# Tuning a helical minibinder against a ricin B lectin domain

This site poses a problem of mixed chemistry. The target offers hydrophobic side chains (isoleucine, leucine, valine and phenylalanine) among loops rich in acidic residues, with a lysine close to one of the glutamates. A binder has to cover the greasy surface while accommodating charges of both signs.

The target is a ricin B lectin domain-containing protein from Streptomyces mangrovisoli: MYLRCATAVSAMVLGLVTVPVSSASAASAMYIENVNSGLCLAIGSASKTQGVQAIQWNCESGHAEQQWTYVTDEDTITAIKNVNSGLCLAIGNGTAGNGEKVIQWNCEASANHLEQFWIHGGSTWHWKNVDTSQCMAIGSGSKVKGVGAIQWNCEGESDGTHPEQMWVTANF

The starting design is a 77-residue minibinder: QSAPDRILSRLNREEKKEFIRLFFPYLRALRAQGTVDLEKFFALYDFLVSKGFSDEEIAAAAFGGNMELFDEVLRQR

Co-folded model of the target and the binder:
């Protein structure tokens, strides 16, 4: 193997082109707050069980079951890991369908498990599932604690008219 | 809509898998090295061109829309 990986003596001349990177963000735990309800994405009862549906709940500082880390891509495409359980958000049924539950599952995000990859949209803050192309939502615009997160056709991606599908990253 | 989301939304499921296989090693190498890995970039670039993406769309996803850097990298081929 020639030094193409080391690369590119030409690339070293160009390769002084540095890209600023946010090197620490993958380790940061955070809360995921629903814009409509003001409630935080959580795993109820601090469950460590695979297949348990995520819910919205009162945002509570120091509650690891409401804390999440981004695992594979800090800015755009990532798996989302629960701090308490170590499990990742997934769509349990691989078939696209409105109302399918957002659950926690063994973290297996890869090209072979697209259902565990999520895209966080820029100006409208949707979490879109890479496998199903549907957005994480709280159904019926509910503001009730304990209501489960689902996927749904992405709505309001251009105008923010569906805050029940919009999620902001927060620290408490 | 983010630039990677604009790409993924135009790909079918098998193409999404291939995009992830190319894009993540590119990003990972970039983070580790602080410079563009030309072999990984051109594998990603050639795939996206084959799917009909423009240079502007590819630069948005791979370089944050920095067309000056993008053009300089393309000259290395």
């Amino acid at each position: 193997m020639y030094l193409r990986c080391a690369t590119a003596v030409s690339a070293m001349v160009l390769g002084l082109v540095t890209v600023p990177v946010s090197s620490a963000s993958a380790a940061s735990a955070m809360y995921i707050e629903n814009v409509n309800s003001g409630l935080c994405l959580a795993i109820g009862s601090a469950s460590k069980t695979q297949g348990v549906q995520a819910i919205q709940w009162n945002c509570e500082s120091g509650h690891a079951e409401q804390q999440w880390t981004y695992v594979t891509d800090e800015d755009t495409i990532t798996a989302i890991k629960n701090v308490n359980s170590g499990l990742c958000l997934a769509i349990g049924n691989g078939t696209a369908g409105n109302g399918e539950k957002v659950i926690q599952w063994n973290c297996e995000a890869s090209a072979n498990h697209l259902e565990q990859f999520w895209i966080h949209g820029g100006s409208t803050w949707h979490w879109k599932n890479v496998d199903t192309s549907q957005c994480m939502a709280i159904g019926s615009g509910s503001k009730v604690k304990g209501v489960g997160a689902i996927q749904w056709n992405c709505e309001g991606e251009s105008d923010g008219t569906h805050p029940e599908q919009m999620w902001v990253t927060a620290n408490f | 809509q983010s630039a990677p989301d604009r790409i993924l939304s135009r790909l079918n499921r098998e193409e999404k898998k291939e995009f992830i296989r190319l894009f993540f090693p590119y990003l990972r190498a970039l983070r580790a090295q602080g410079t563009v890995d030309l072999e990984k970039f051109f594998a990603l670039y050639d795939f996206l061109v084959s799917k009909g993406f423009s240079d502007e769309e590819i630069a948005a996803a791979a370089f944050g829309g920095n067309m000056e850097l993008f053009d300089e990298v393309l000259r290395q081929r």

All structures and binding changes here come from computer prediction, not from measurement. Every mutation is in the binder, and each mutant is built on and compared with the current lead, initially the starting design.

## p.Phe24Ser/p.Gln76Phe

Phe24, in helix 2, rests on target Ile77 and Phe117, while Gln76 in helix 5 has no stable partner. This mutant is predicted to impair binding. Ser24 only grazes target Ile77, Phe76 finds no partner, and binder Lys16 loses its hydrogen bond to target Ser133. Removing the ring probably uncovers hydrophobic surface.

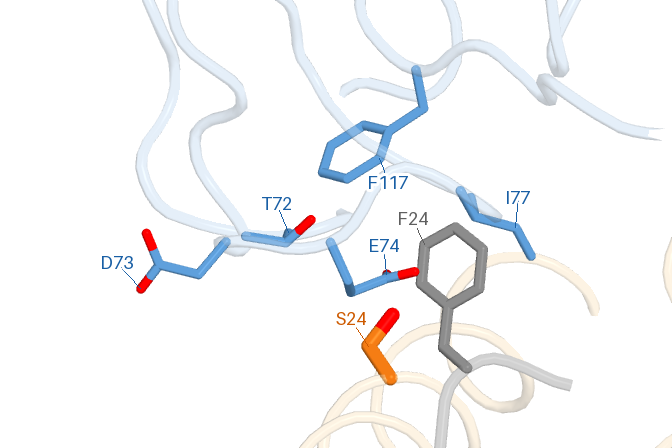
Close-up of p.Phe24Ser near target Ile77 and Phe117, with the old side chain gray, the new one orange and target residues blue. Only one of the repeated predictions is pictured each time, with dashes for its possible hydrogen bonds; the text goes by what most predictions agree on, which may be fewer bonds.

## p.Arg13Phe/p.Arg21Tyr/p.Leu27Phe/p.Leu69Ile

In helix 2, Arg13 forms a salt bridge with target Asp131, Arg21 lies against target Ala111, and Leu27 has no regular contact. Leu69 in helix 5 touches target Val17. The modelled interaction gets much weaker, and no reliable placement emerges. Phenylalanine cannot replace the salt bridge, which is one plausible cause among several.

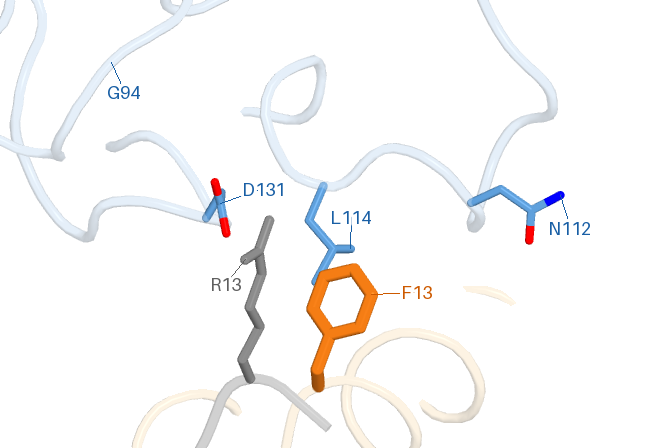
Close-up of p.Arg13Phe with target Asn112, Leu114 and Asp131.

## p.Lys16Trp/p.Ile20Phe

Lys16 hydrogen-bonds to target Ser133 and the backbone of target Val130. One helical turn along, Ile20 sits against target Ile77, Ala111 and Phe117. The modelled interface deteriorates sharply, leaving the binder's position uncertain. Tryptophan lacks lysine's flexible amino tip, and either ring may be too bulky here.

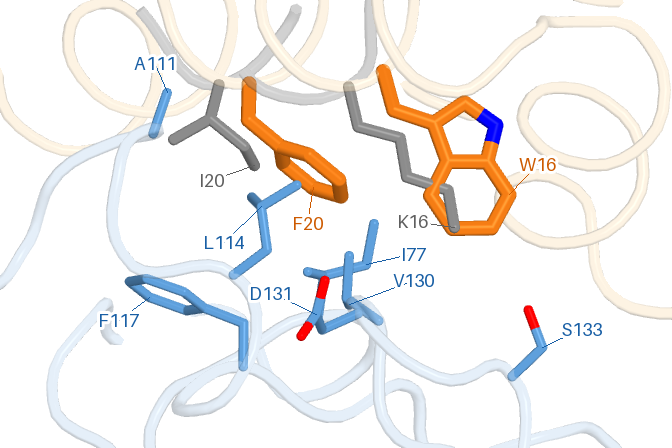
Close-up of p.Lys16Trp/p.Ile20Phe with target Ile77, Phe117, Val130 and Ser133.

## p.Asp5Asn/p.Leu27Ala

Asp5 in helix 1 touches target Ile119 and pairs with target Lys128, but also lies near the like charge of target Glu157. Leu27 has no steady partner. Together the mutations weaken the modelled interaction.

Asn5 keeps the packing but trades the salt bridge for a hydrogen bond. Ala27 meets target Glu74, binder Arg28 pairs with target Asp73, and binder Gly34 loses its backbone hydrogen bond to target Val19. Giving up the charge pair with target Lys128 may cost more than the gains repay.

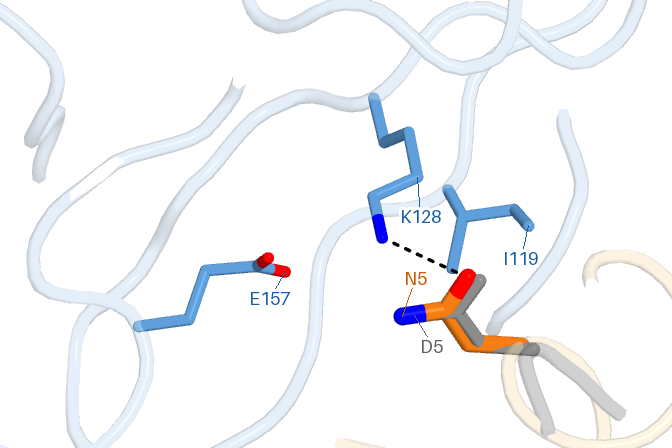
Close-up of p.Asp5Asn with target Ile119, Lys128 and Glu157.

## p.Asp5Ser/p.Leu8Lys/p.Leu30Trp/p.Gly34Lys

Asp5 pairs with target Lys128, and Leu8 in the same helix covers target Ile119 and Val130. Leu30 in helix 2 and the backbone of loop residue Gly34 both contact target Val19. Predicted binding is severely impaired, with no trustworthy arrangement of the chains. A lysine facing hydrophobic surface is a reasonable suspect, though it is not tested alone.

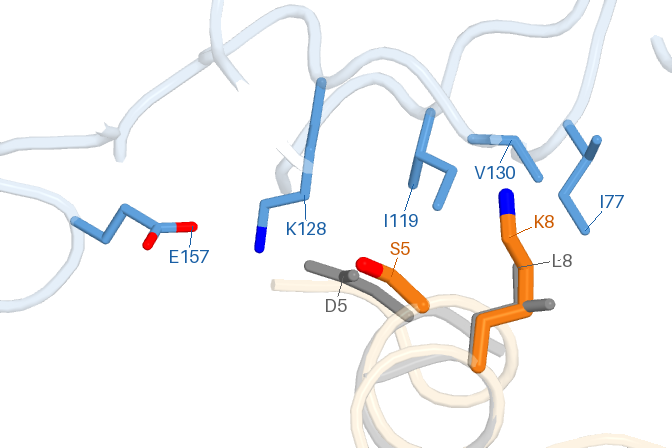
Close-up of p.Asp5Ser/p.Leu8Lys, overlaid on the earlier pose, with target Ile119, Lys128 and Val130.

## p.Leu8Pro/p.Leu38Arg

Leu8 lies against target Ile119 and Val130, whereas Leu38 in helix 3 makes no consistent target contact. The modelled interface deteriorates, and the docking is uncertain. Proline has no backbone NH to donate, so it may distort helix 1.

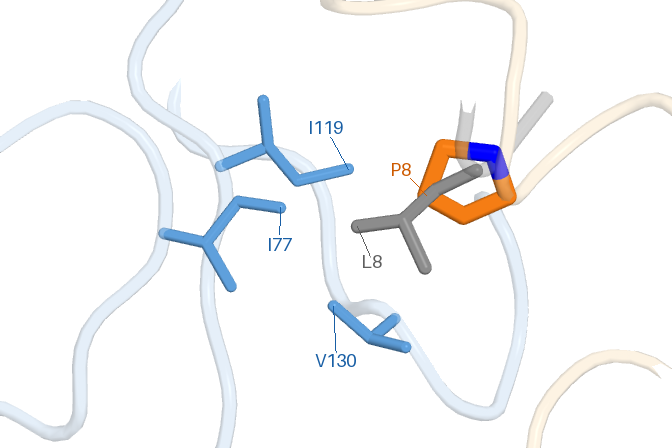
Close-up of p.Leu8Pro with target Ile77, Ile119 and Val130.

## p.Asp5Ser/p.Ser9Asp/p.Phe23Tyr/p.Leu27Lys

Asp5 sits between target Lys128 and Glu157, and Phe23 in helix 2 touches target Ile77. Neither Ser9 in helix 1 nor Leu27 has a steady partner. This combination is predicted to improve binding and becomes the current lead.

Asp9 takes over the salt bridge to target Lys128, while Ser5 still touches target Ile119. Tyr23 stays on target Ile77, Lys27 has no stable contact, and binder Gly34 loses its bond to target Val19. Moving the acid along the helix plausibly preserves attraction while easing repulsion from target Glu157, although no mutation is isolated.

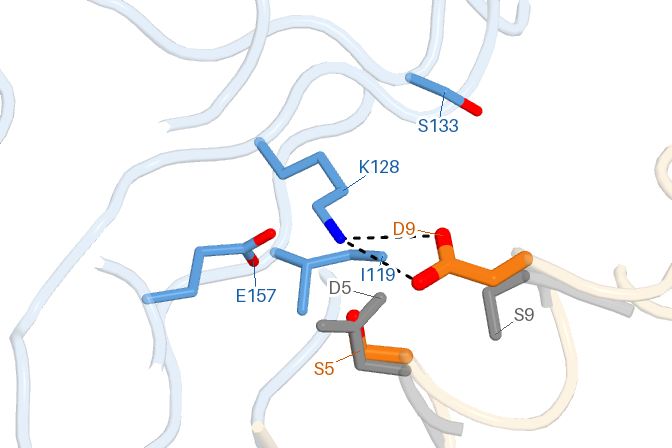
Close-up of p.Asp5Ser/p.Ser9Asp with target Ile119, Lys128 and Glu157.

## p.Arg13Leu/p.Tyr23Phe

Arg13 pairs with target Asp131, and Tyr23 leans on target Ile77. The modelled interaction becomes far weaker. Leu13 merely brushes target Leu114 and Asp131, while Phe23 keeps the packing. Since phenylalanine simply restores the starting residue, the missing salt bridge seems the likelier cause.

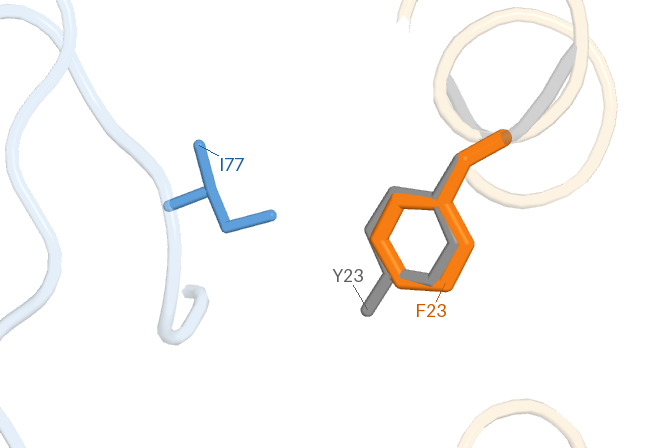
Close-up of p.Tyr23Phe beside target Ile77, with the previous binder overlaid on the new pose.

## p.Gln1Ser/p.Leu8Gln/p.Asp9His/p.Arg21Ser

Gln1, at the N-terminus, skims target Gly122, Lys128 and Glu157. Leu8 touches target Val130, Asp9 pairs with target Lys128, and Arg21 meets target Ala111. The prediction is a large impairment of binding, without a dependable pose. Losing the acid at 9 and placing a polar amide at 8 could both contribute.

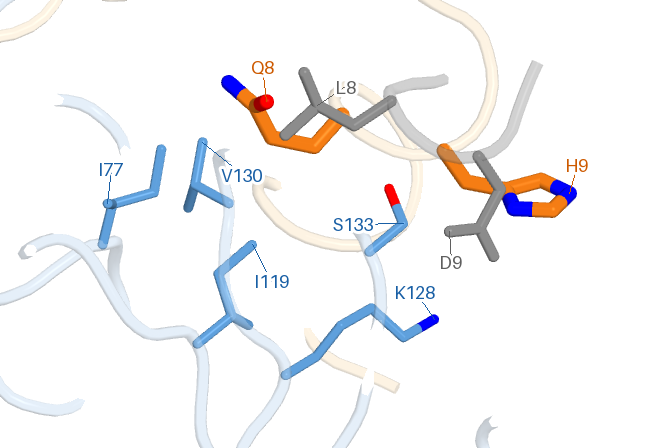
Close-up of p.Leu8Gln/p.Asp9His with target Ile119, Lys128 and Val130.

## p.Leu8Phe/p.Asp9Lys/p.Phe19Met/p.Lys27Glu

Leu8 contacts target Val130 and Asp9 pairs with target Lys128. In helix 2, Phe19 grazes target Ile77 and Lys27 has no fixed partner. Here the modelled interface deteriorates badly, and the binder has no convincing placement. Lys9 would probably repel target Lys128, and Phe8 may crowd its surroundings.

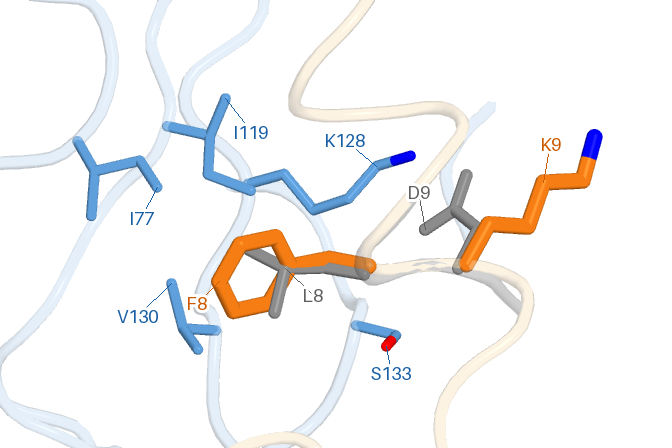
Close-up of p.Leu8Phe/p.Asp9Lys, overlaid on the earlier pose, with target Ile119, Lys128 and Val130.

## p.Ser5Asp/p.Arg13Asn/p.Lys17Trp/p.Ile20Tyr

Ser5 touches target Ile119 and Arg13 pairs with target Asp131. Lys17 and Ile20 in helix 2 share target Ala111 and Leu114, with Ile20 also reaching target Phe117. The mutant is predicted to impair binding greatly, and its pose is unresolved. Losing the salt bridge while adding large rings to a closely packed face may explain this.

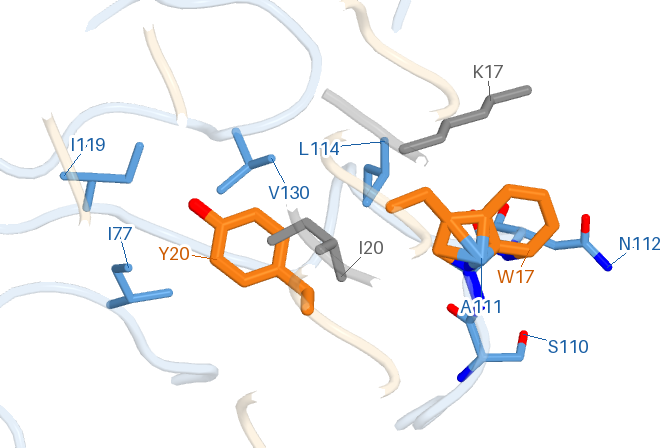
Close-up of p.Lys17Trp/p.Ile20Tyr with target Ile77, Ala111 and Leu114.

## p.Lys27Met/p.Thr35Val

Neither Lys27 nor Thr35, in the loop after helix 2, has a lasting target contact. The modelled interaction gets weaker. The binder shifts, with Met27 brushing target Glu74, Val35 brushing target Leu3 and Ala6, and binder Arg31 pairing with target Asp75. These contacts do not clearly explain the decline.

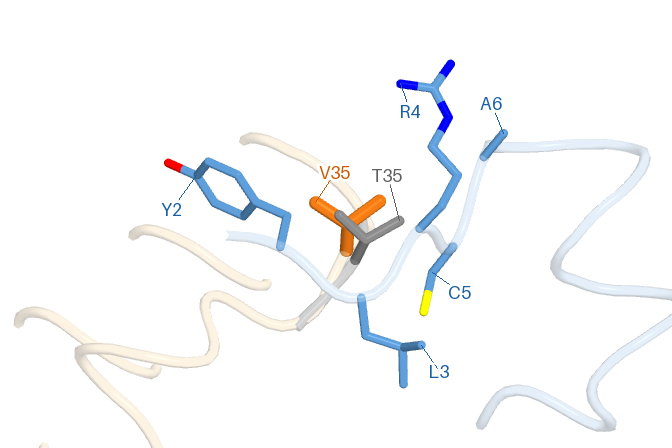
Close-up of p.Thr35Val near target Leu3 and Ala6, with the previous binder overlaid on the new pose.

## p.Pro4Gln/p.Lys16Asn/p.Lys17Leu/p.Arg21Ile

Pro4 in helix 1 sits on target Ile77, and Lys16 hydrogen-bonds to target Val130 and Ser133. Lys17 and Arg21 both touch target Ala111, and Lys17 also meets target Leu114. A steep weakening of the modelled interaction follows, with no credible docking. Asn16 may be too short for lysine's hydrogen bonds, and the mutant also sheds considerable positive charge opposite an acidic target.

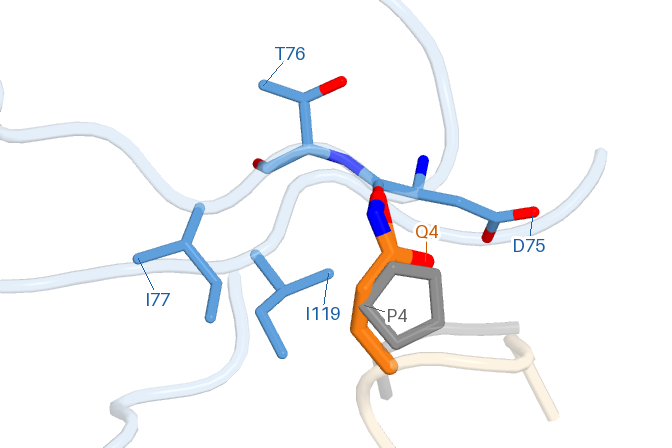
Close-up of p.Pro4Gln with target Thr76, Ile77 and Ile119.

## p.Ser5Ala/p.Ile20Glu

Ser5 contacts target Ile119, and Ile20 nestles among target Ala111, Leu114 and Phe117. The modelled interface deteriorates drastically, and no pose can be trusted. Burying a carboxylate among nonpolar groups is costly, making Glu20 the more likely culprit.

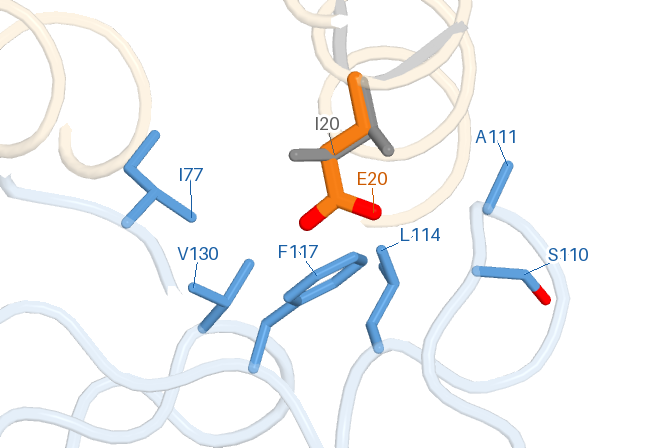
Close-up of p.Ile20Glu, overlaid on the earlier pose, with target Ala111, Leu114 and Phe117.

## p.Arg21Glu/p.Arg31Asn

Arg21 lies against target Ala111, and Arg31, further along helix 2, only just reaches target Asp73. Predicted binding is essentially unchanged, so the current lead stays. Glu21 still touches target Ala111, and Asn31 hydrogen-bonds to the backbone of target Asp73. Binder Thr35, Val36 and Gln76 gain contacts with target Leu16, Val19 and Val17, respectively. Neither arginine's charge appears essential, though gains could be masking losses.

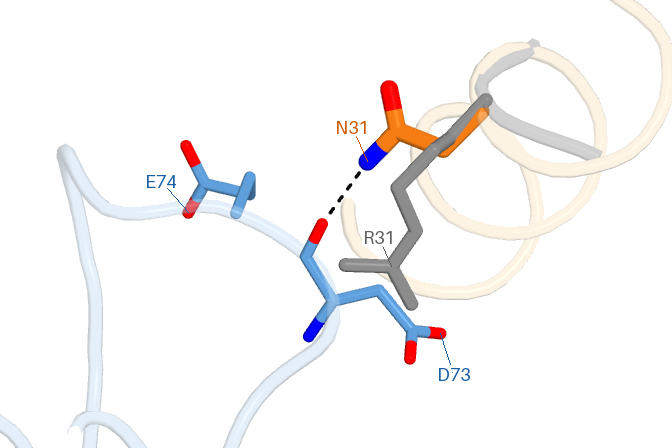
Close-up of p.Arg31Asn near target Asp73 and Glu74, with the previous binder overlaid on the new pose.

## p.Ala61Leu/p.Leu69Gln

Ala61 in helix 4 and Leu69 in helix 5 have no steady target contacts in the current lead. The modelled interaction gets stronger, and both mutations are carried forward. Neither new side chain engages the target, and the only addition is binder Asp9 approaching the like charge of target Glu157. The contacts leave this gain unexplained.

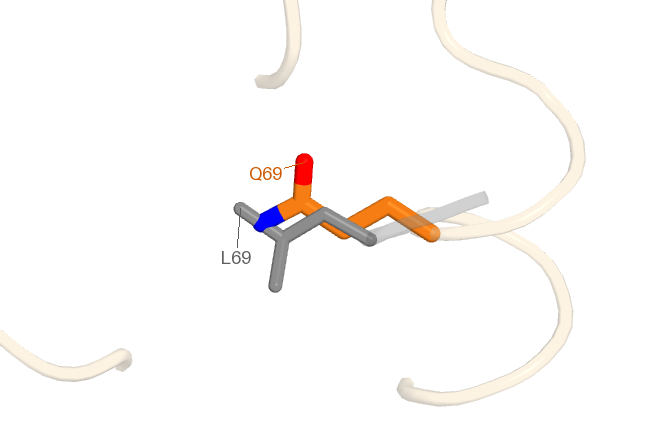
Close-up of p.Leu69Gln, with no target residue near enough to be drawn.

## p.Leu8Ala/p.Pro25Ala

Leu8 covers target Ile119 and Val130, while Pro25 sits within helix 2 without a target partner. The modelled interface improves greatly, making this mutant the current lead.

Ala8 packs against target Lys128, and its backbone hydrogen-bonds to target Ser133. Binder Ser5 leaves target Ile119 and hydrogen-bonds to target Glu157, while binder Lys16 and Phe19 gain packing on target Val130 and Ile77, respectively. Ala25 has no steady contact.

A small, helix-friendly residue at 8 may let helix 1 settle closer, which would fit the poorer results with lysine, glutamine, phenylalanine and proline. Removing Pro25 could also regularize helix 2, so the credit cannot be divided.

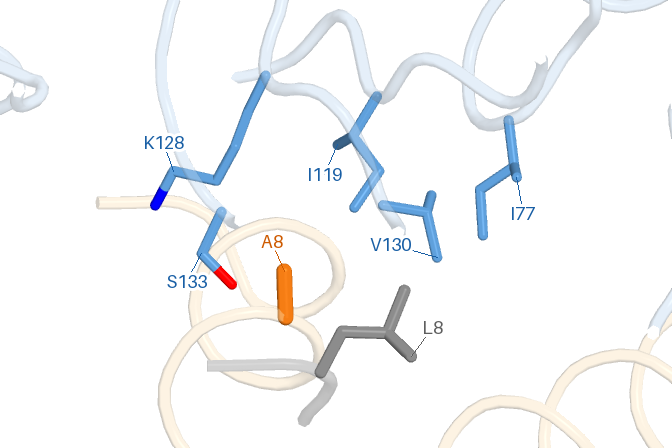
Close-up of p.Leu8Ala with target Ile119, Lys128, Val130 and Ser133.

## p.Gln1Arg/p.Pro4Thr

Gln1 now hydrogen-bonds to target Glu157, and Pro4 rests on target Thr76. These mutations are predicted to impair binding severely. The binder shifts, with Arg1 near the like charge of target Lys128 and Thr4 against target Ile77 and Ile119. Binder Tyr23 gains a hydrogen bond to target Thr76, but those from binder Ser5 to target Glu157 and from binder Ala8 to target Ser133 disappear. Repulsion, the loss of proline's rigidity, or both may unseat helix 1.

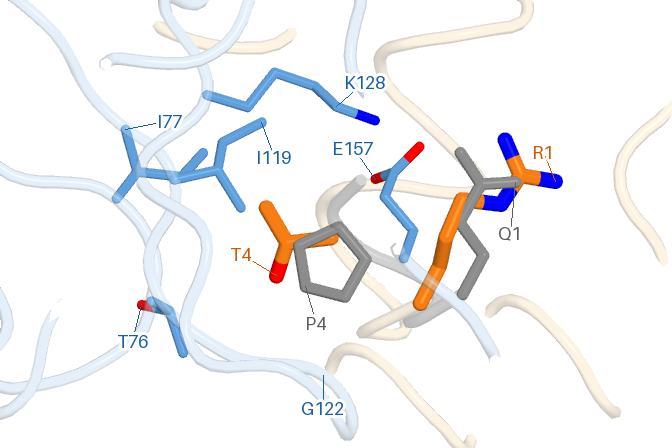
Close-up of p.Gln1Arg/p.Pro4Thr with target Thr76, Ile77, Lys128 and Glu157.

## What this target wants from a binder

The best design overall carries p.Asp5Ser/p.Leu8Ala/p.Ser9Asp/p.Phe23Tyr/p.Pro25Ala/p.Leu27Lys/p.Ala61Leu/p.Leu69Gln. Its modelled interface is confident and far better than that of the starting design.

Its sequence is: QSAPSRIADRLNREEKKEFIRLYFAYKRALRAQGTVDLEKFFALYDFLVSKGFSDEEIAALAFGGNMEQFDEVLRQR

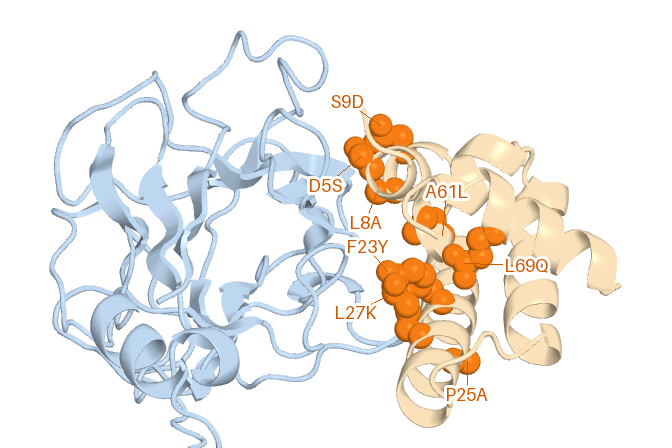
The whole final complex, with the target pale blue, the binder pale orange and side chains that differ from the start as orange spheres.

The predictions favor an interface carried by binder helices 1 and 2, though position-by-position preferences are inferred from combined mutations. In helix 2, they favor a branched aliphatic residue at 20 against target Ala111, Leu114 and Phe117, with aromatics at 19, 23 and 24 covering target Ile77. Beside these, long basic side chains suit the site: binder Arg13 pairs with target Asp131, binder Lys16 hydrogen-bonds to target Ser133 and nearby backbone, and binder Lys17 lies along target Ala111 and Leu114. Binder Lys27 and Arg31 finish paired with target Glu74 and Asp73, although position 31, like 21, seems to tolerate some change.

Around helix 1, the predictions favor proline at 4, alanine at 8, an acid at 9 for target Lys128, and neutral hydrogen-bonding residues at 1 and 5 for target Glu157. They argue against positive charge at 1 or 9, bulk or proline at 8, rings or an acid at 20, a small polar residue at 24, and giving up the basic side chains at 13 and 16.